The target is a SnoaL-like domain-containing protein.

Target sequence: MTTEITAYDPTRLPAPVLSYLDARDENRYADARVLFAPAATVLDDGRTYQGTDEIGAWIERSSDEYEYTATRIGQRTDDESSITVQIRLDGNFPGGTVTLRYQFELEEDQITRLEIEV

Starting antibody Fv, numbered sequentially along each chain: VH: EVQLVQSGAEVKKPGSSVKVSCKASGYTFTGVNMHWVRQAPGQGLEWIGEIDPEDGETNYNQKFKDRATLTVDKSTSTAYMELSSLRSEDTAVYYCARPTVSASPTLFLGIWGQGTLVTVSS VL: DIQMTQSPSSVSASVGDRVTITCKASQGNRKYLAWYQQKPGKSPKLLIYAAGNLYSGVPSRFSDSGSGTDFTLTISSLQPEDFATYFCQQIYGNTMTFGGGTKVEIK

All structures and binding effects described here come from computation rather than experiment.

## Candidate 1: VH Gly31 and Pro105

Swapping VH Gly31 to Ser and VH Pro105 to Asn sends computed binding down. In CDR-H1, Ser31 keeps the backbone hydrogen bond to target Thr99 and adds packing against target Thr99 and Val118. In CDR-H3, Asn105 trades proline's contacts with target Tyr68 and Leu89 for target Tyr66.

Nearby, VH Thr100 and Thr106 gain hydrogen bonds, but VH Thr28 and Val32 lose contacts with target Val118. The lost nonpolar packing may outweigh the gains. The starting antibody remains the working design.

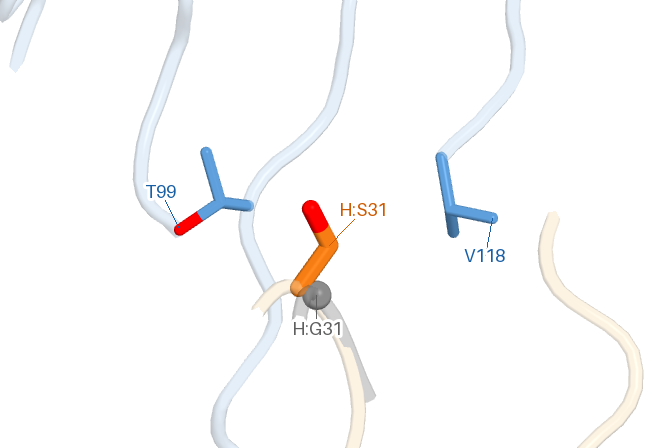
VH Gly31 to Ser beside target Thr99 and Val118, with the old side chain gray, the new one orange and target residues blue. Throughout, dashed lines are the polar contacts of just the one model drawn; the text follows the consensus of the predictions, so the two can differ.

## Candidate 2: VH Arg98

VH Arg98 to Lys scores far below the working design. This arginine, at the base of CDR-H3, only grazes target Val118, and with lysine the complex cannot be modelled reliably. So faint a contact does not explain the drop, but keeping the positive charge is evidently not enough.

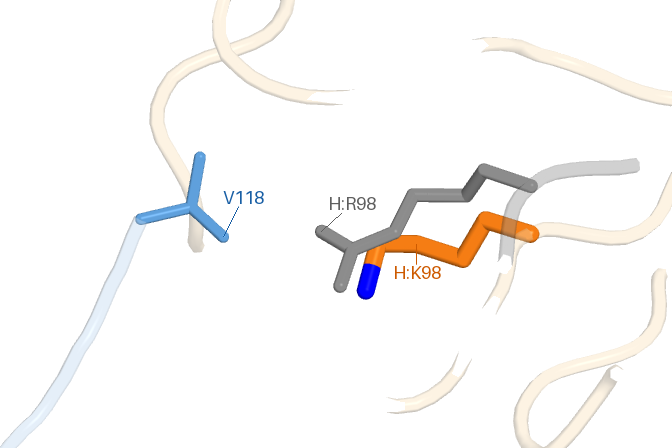
VH Arg98 to Lys near target Val118.

## Candidate 3: VH Tyr27

The predicted effect of VH Tyr27 to Met is strongly negative. The CDR-H1 tyrosine rests against target Val118, while methionine's placement is uncertain. A flexible chain may be a poor substitute for a broad, rigid ring.

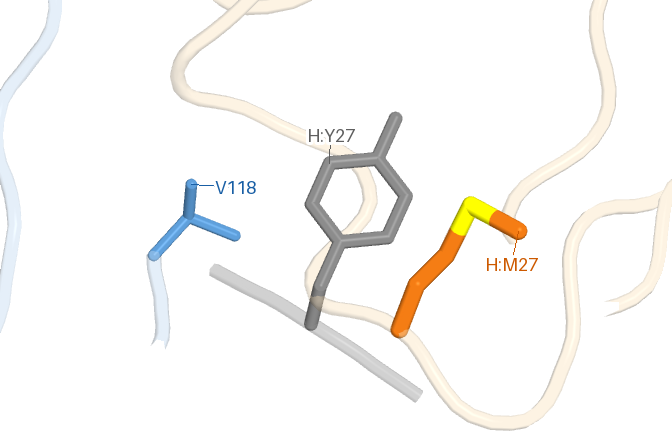
VH Tyr27 to Met beside target Val118.

## Candidate 4: VH Val101 and VL Tyr32

With VH Val101 to Tyr and VL Tyr32 to His, computed binding goes down. The CDR-H3 valine sits against a hydrophobic patch of target Val98, Leu100 and Val118, and the CDR-L1 tyrosine lies against target Tyr66. Neither replacement is placed reliably. Crowding of the patch and histidine's smaller, more polar ring are both possible causes.

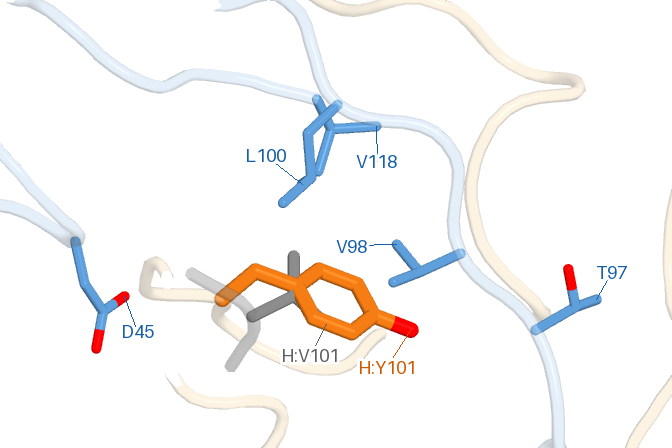
VH Val101 to Tyr among target Val98, Leu100 and Val118.

## Candidate 5: VH Thr100 and VL Tyr32

Pairing VH Thr100 to Ile with VL Tyr32 to Phe scores far below the working design. Originally, the CDR-H3 threonine brushes target Asp45 and the tyrosine meets target Tyr66; the new contacts are uncertain. Each swap removes a hydroxyl capable of hydrogen bonding, but their effects cannot be separated.

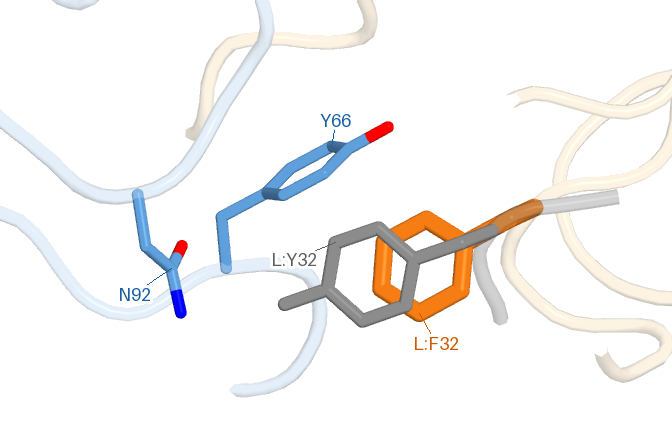
VL Tyr32 to Phe near target Tyr66 and Asn92.

## Candidate 6: VH Pro105

On its own, VH Pro105 to Asn drives computed binding sharply down. No dependable structure emerges, but a polar amide plausibly suits target Tyr68 and Leu89 less well than proline's nonpolar ring. Candidate 1 includes this swap and falls less far, suggesting that VH Ser31 softens the loss there.

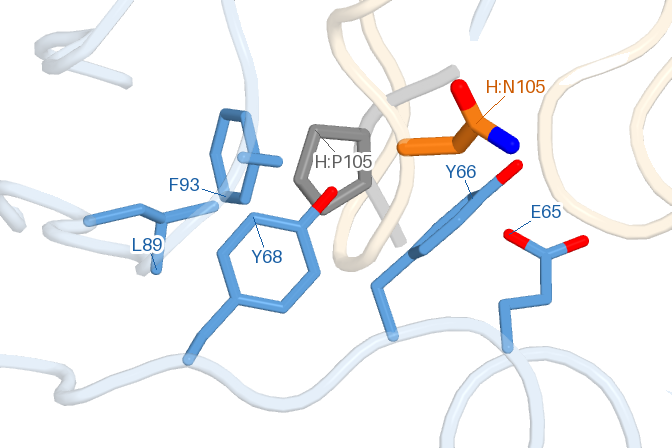
VH Pro105 to Asn with target Tyr66, Tyr68 and Leu89.

## Candidate 7: VH Pro105 and VL Tyr32

Together, VH Pro105 to Ile and VL Tyr32 to Gly have a negative predicted effect. Isoleucine brings branched bulk to a position facing target Tyr68 and Leu89, while glycine deletes the ring that meets target Tyr66. Either could hurt, and the modelled arrangement is too uncertain to say which.

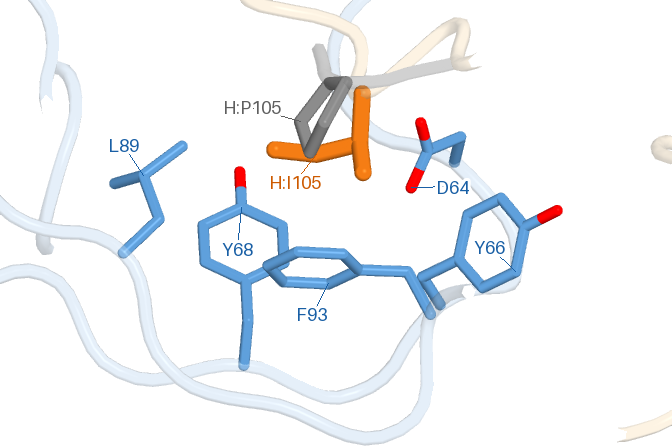
VH Pro105 to Ile near target Tyr68, Leu89 and Phe93.

## Candidate 8: VH Tyr27 and Ala103

Computed binding goes far down with VH Tyr27 to Val and VH Ala103 to Asn. The first swap removes the ring beside target Val118. The second enlarges a CDR-H3 residue whose backbone hydrogen-bonds to target Asp44 and Tyr68. Asparagine could push that backbone out of position, though neither new residue can be located with confidence.

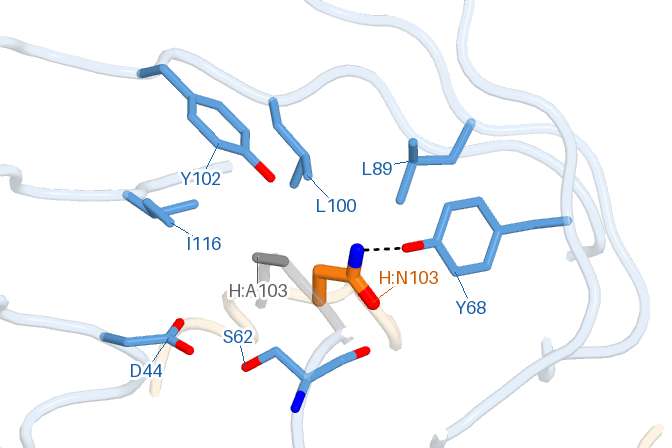
VH Ala103 to Asn with target Asp44, Tyr68 and their neighbours.

## Candidate 9: VH His35 and Pro105

Combining VH His35 to Leu with VH Pro105 to Gly scores above the working design. In CDR-H1, histidine skims target Pro94, whereas leucine makes no consistent target contact. Glycine gives up proline's packing against target Tyr68 and Leu89, touching target Leu89, Phe93 and Val98 only lightly.

The new interactions appear next door: VH Thr106 settles against target Phe93 and Val98 and hydrogen-bonds to the backbone of target Pro94. Glycine's flexibility may let the loop reseat itself, although neither swap is tested alone. Both enter the working design.

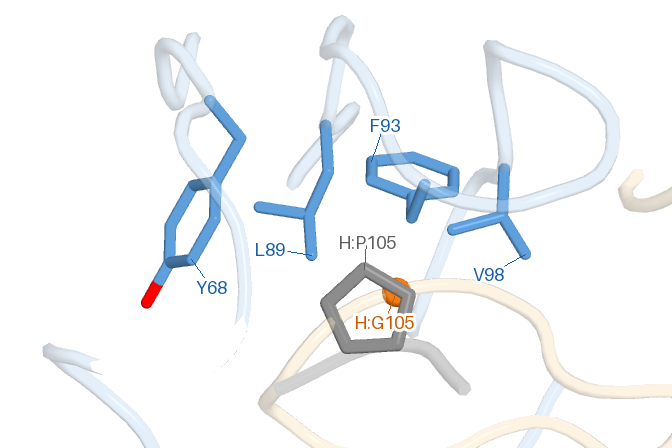
VH Pro105 to Gly among target Tyr68, Leu89, Phe93 and Val98.

## Candidate 10: VH Arg98

In the updated working design, VH Arg98 to Lys has a strongly negative predicted effect. The glancing contact with target Val118 disappears and VH Thr106 leaves target Phe93, although VL Asn53 gains a hydrogen bond to target Arg61. Taken with candidate 2, this suggests that arginine helps hold CDR-H3 in shape.

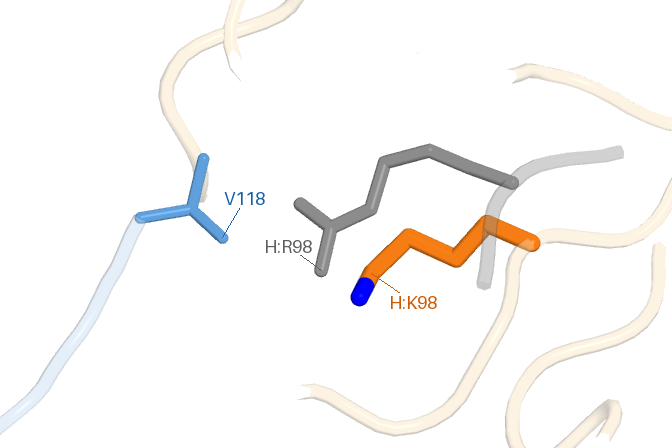
VH Arg98 to Lys beside target Val118.

## Candidate 11: VH Tyr27

VH Tyr27 to Val, now without a partner swap, takes computed binding steeply down. Its geometry is uncertain, but valine may be too short to replace the ring against target Val118. Since methionine also fares badly, hydrophobicity alone seems insufficient here.

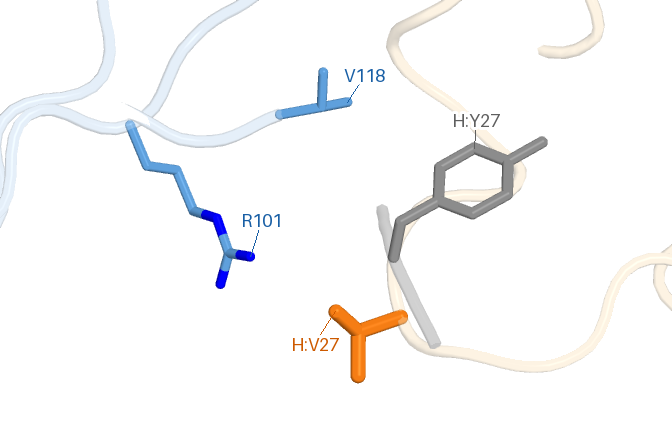
VH Tyr27 to Val near target Arg101 and Val118.

## Candidate 12: VH Thr28 and Val32

The candidate carrying VH Thr28 to Ile and VH Val32 to Pro scores far below the working design. Both original CDR-H1 residues contact target Val118, and the valine also reaches target Val98. There is no trustworthy model of the replacements. Proline restricts the backbone and removes its amide hydrogen, so loop distortion is one possibility.

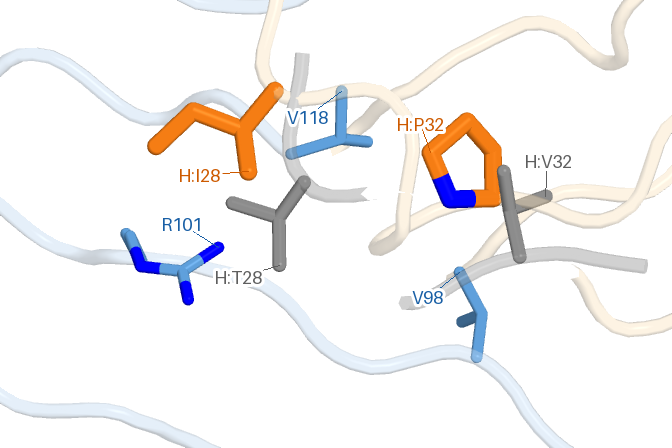
VH Thr28 to Ile and VH Val32 to Pro with target Val98, Arg101 and Val118.

## Candidate 13: VL Tyr32

VL Tyr32 to Leu leaves computed binding essentially unchanged. Leucine still leans on target Tyr66 but lacks tyrosine's hydrogen bond to the backbone of target Asn92. Hydrogen bonds from VL Lys31 to target Glu65 and from VL Leu54 to target Arg47 also vanish. Packing may therefore matter more here than these bonds. The working design keeps its tyrosine.

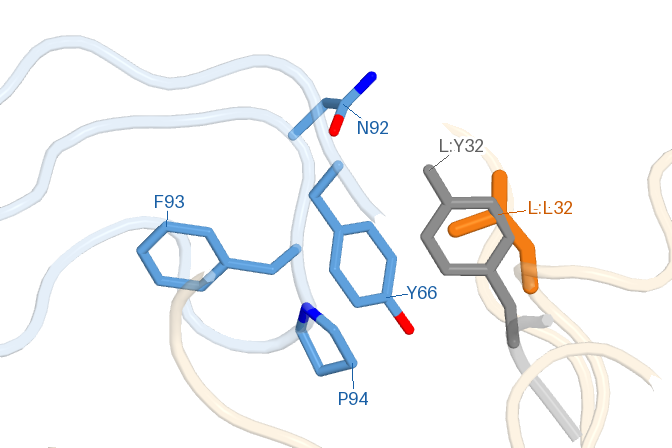
VL Tyr32 to Leu beside target Tyr66, Asn92, Phe93 and Pro94.

## Candidate 14: VH Val32 and Val101

For VH Val32 to Tyr plus VH Val101 to Phe, the predicted effect is large and negative. The two valines share target Val98 and Val118, with VH Val101 also meeting target Leu100. Two aromatic rings may overfill this space, although no reliable structure confirms it.

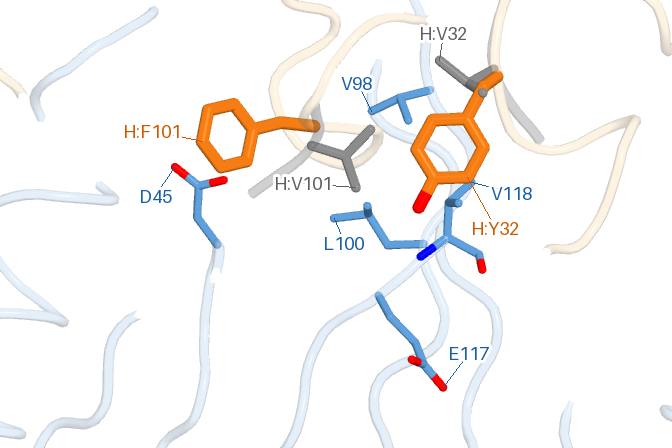
VH Val32 to Tyr and VH Val101 to Phe, laid onto the working design's pose, near target Val98, Leu100 and Val118.

## Candidate 15: VH Val101 and Gly105

Swapping VH Val101 to Trp and VH Gly105 to Ile brings computed binding far down. The new contacts are unresolved. Tryptophan may be too large for valine's place against target Val98, Leu100 and Val118, and isoleucine may crowd the loop where glycine just reaches the target. Every candidate with an aromatic at VH 101 scores lower, but each carries a second swap.

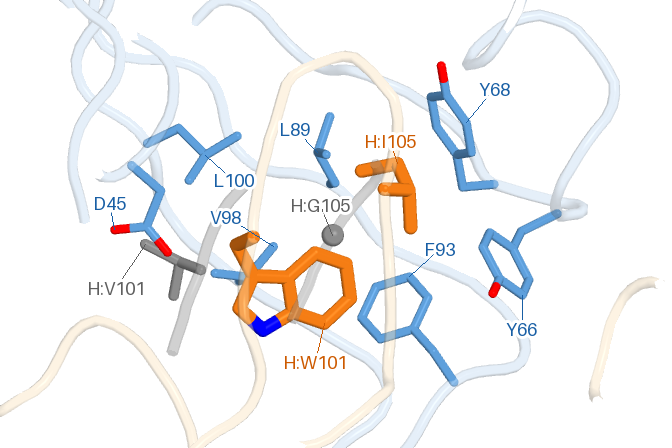
VH Val101 to Trp and VH Gly105 to Ile among target Leu89, Phe93, Val98 and Leu100.

## Candidate 16: VL Asn53

With VL Asn53 to Arg, computed binding goes up. The CDR-L2 asparagine hardly reaches target Arg47 and Glu65. The longer, positively charged arginine forms salt bridges with target Asp45 and Glu65 and lies along target Arg47. It also approaches the positive charges of target Arg47 and Arg61, but attraction to the acids apparently outweighs that repulsion. The swap joins the working design.

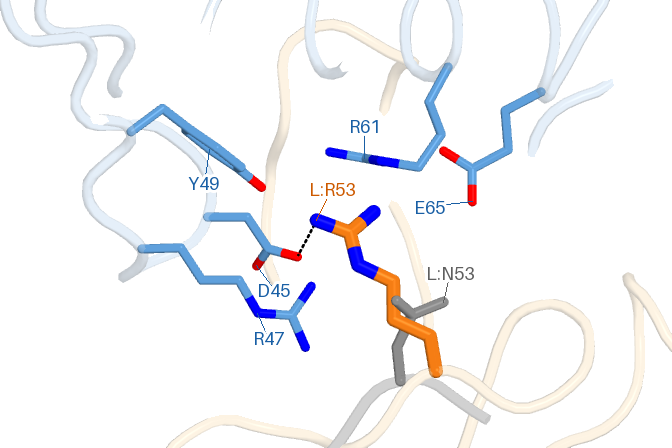
VL Asn53 to Arg with target Asp45, Arg47, Arg61 and Glu65.

## Candidate 17: VH Ser102

VH Ser102 to Asp scores below the working design. The CDR-H3 serine sits against target Asp45, whereas aspartate puts a negative charge close to target Asp44. Repulsion may shift the loop: VH Ala103 and Ser104 lose hydrogen bonds to target Tyr68 and Glu65, respectively, and VH Phe108 leaves target Pro94. New contacts elsewhere with target Pro94 and Val118 do not appear to compensate.

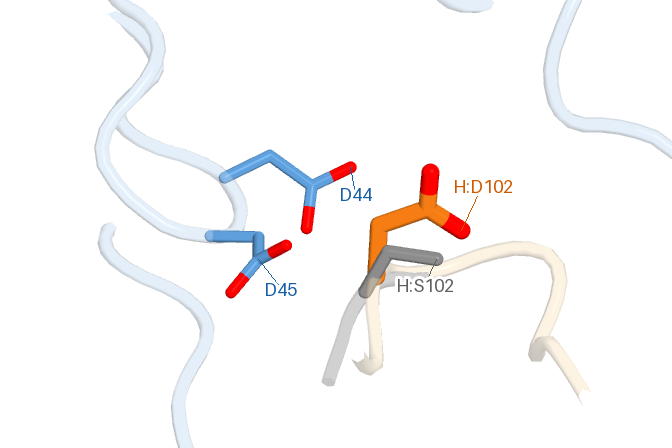
VH Ser102 to Asp beside target Asp44 and Asp45.

## The final design and what the target favors

The best design is candidate 16, carrying VH His35 to Leu, VH Pro105 to Gly and VL Asn53 to Arg. It scores far above the starting antibody, and its interface is predicted with moderate confidence.

Final sequence: VH: EVQLVQSGAEVKKPGSSVKVSCKASGYTFTGVNMLWVRQAPGQGLEWIGEIDPEDGETNYNQKFKDRATLTVDKSTSTAYMELSSLRSEDTAVYYCARPTVSASGTLFLGIWGQGTLVTVSS VL: DIQMTQSPSSVSASVGDRVTITCKASQGNRKYLAWYQQKPGKSPKLLIYAAGRLYSGVPSRFSDSGSGTDFTLTISSLQPEDFATYFCQQIYGNTMTFGGGTKVEIK

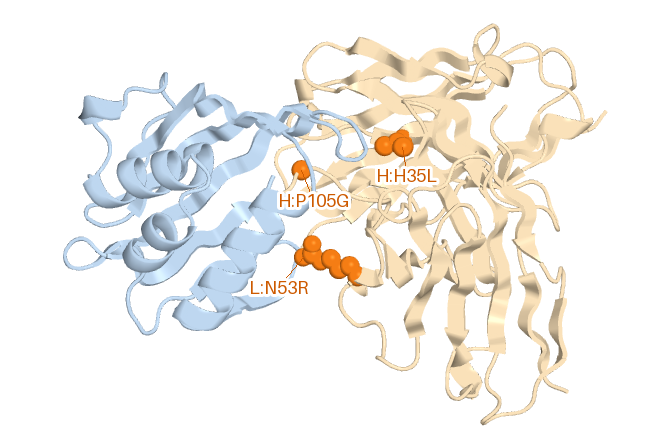
The whole final complex, with the target pale blue, the binder pale orange and side chains that differ from the start as orange spheres.

At the hydrophobic patch of target Val98, Leu100 and Val118, the predictions favor tyrosine at VH 27 and compact nonpolar residues at VH 32 and 101. Backbone hydrogen bonds link VH Gly31 to target Thr99 and VH Ala103 to target Asp44 and Tyr68. Glycine at VH 105, paired with leucine at VH 35, is preferred, perhaps because VH Thr106 can then engage target Pro94 and Val98.

The target's acidic residues are predicted to suit a long positive side chain at VL 53 and a small neutral one at VH 102. Against target Tyr66, tyrosine or leucine serves at VL 32.

The predictions argue against an acid at VH 102, asparagine at VH 105, losing the ring at VH 27 and, less certainly, aromatic bulk at VH 32 or 101. They also favor keeping VH Arg98, which has little contact with the target yet cannot be replaced even by lysine.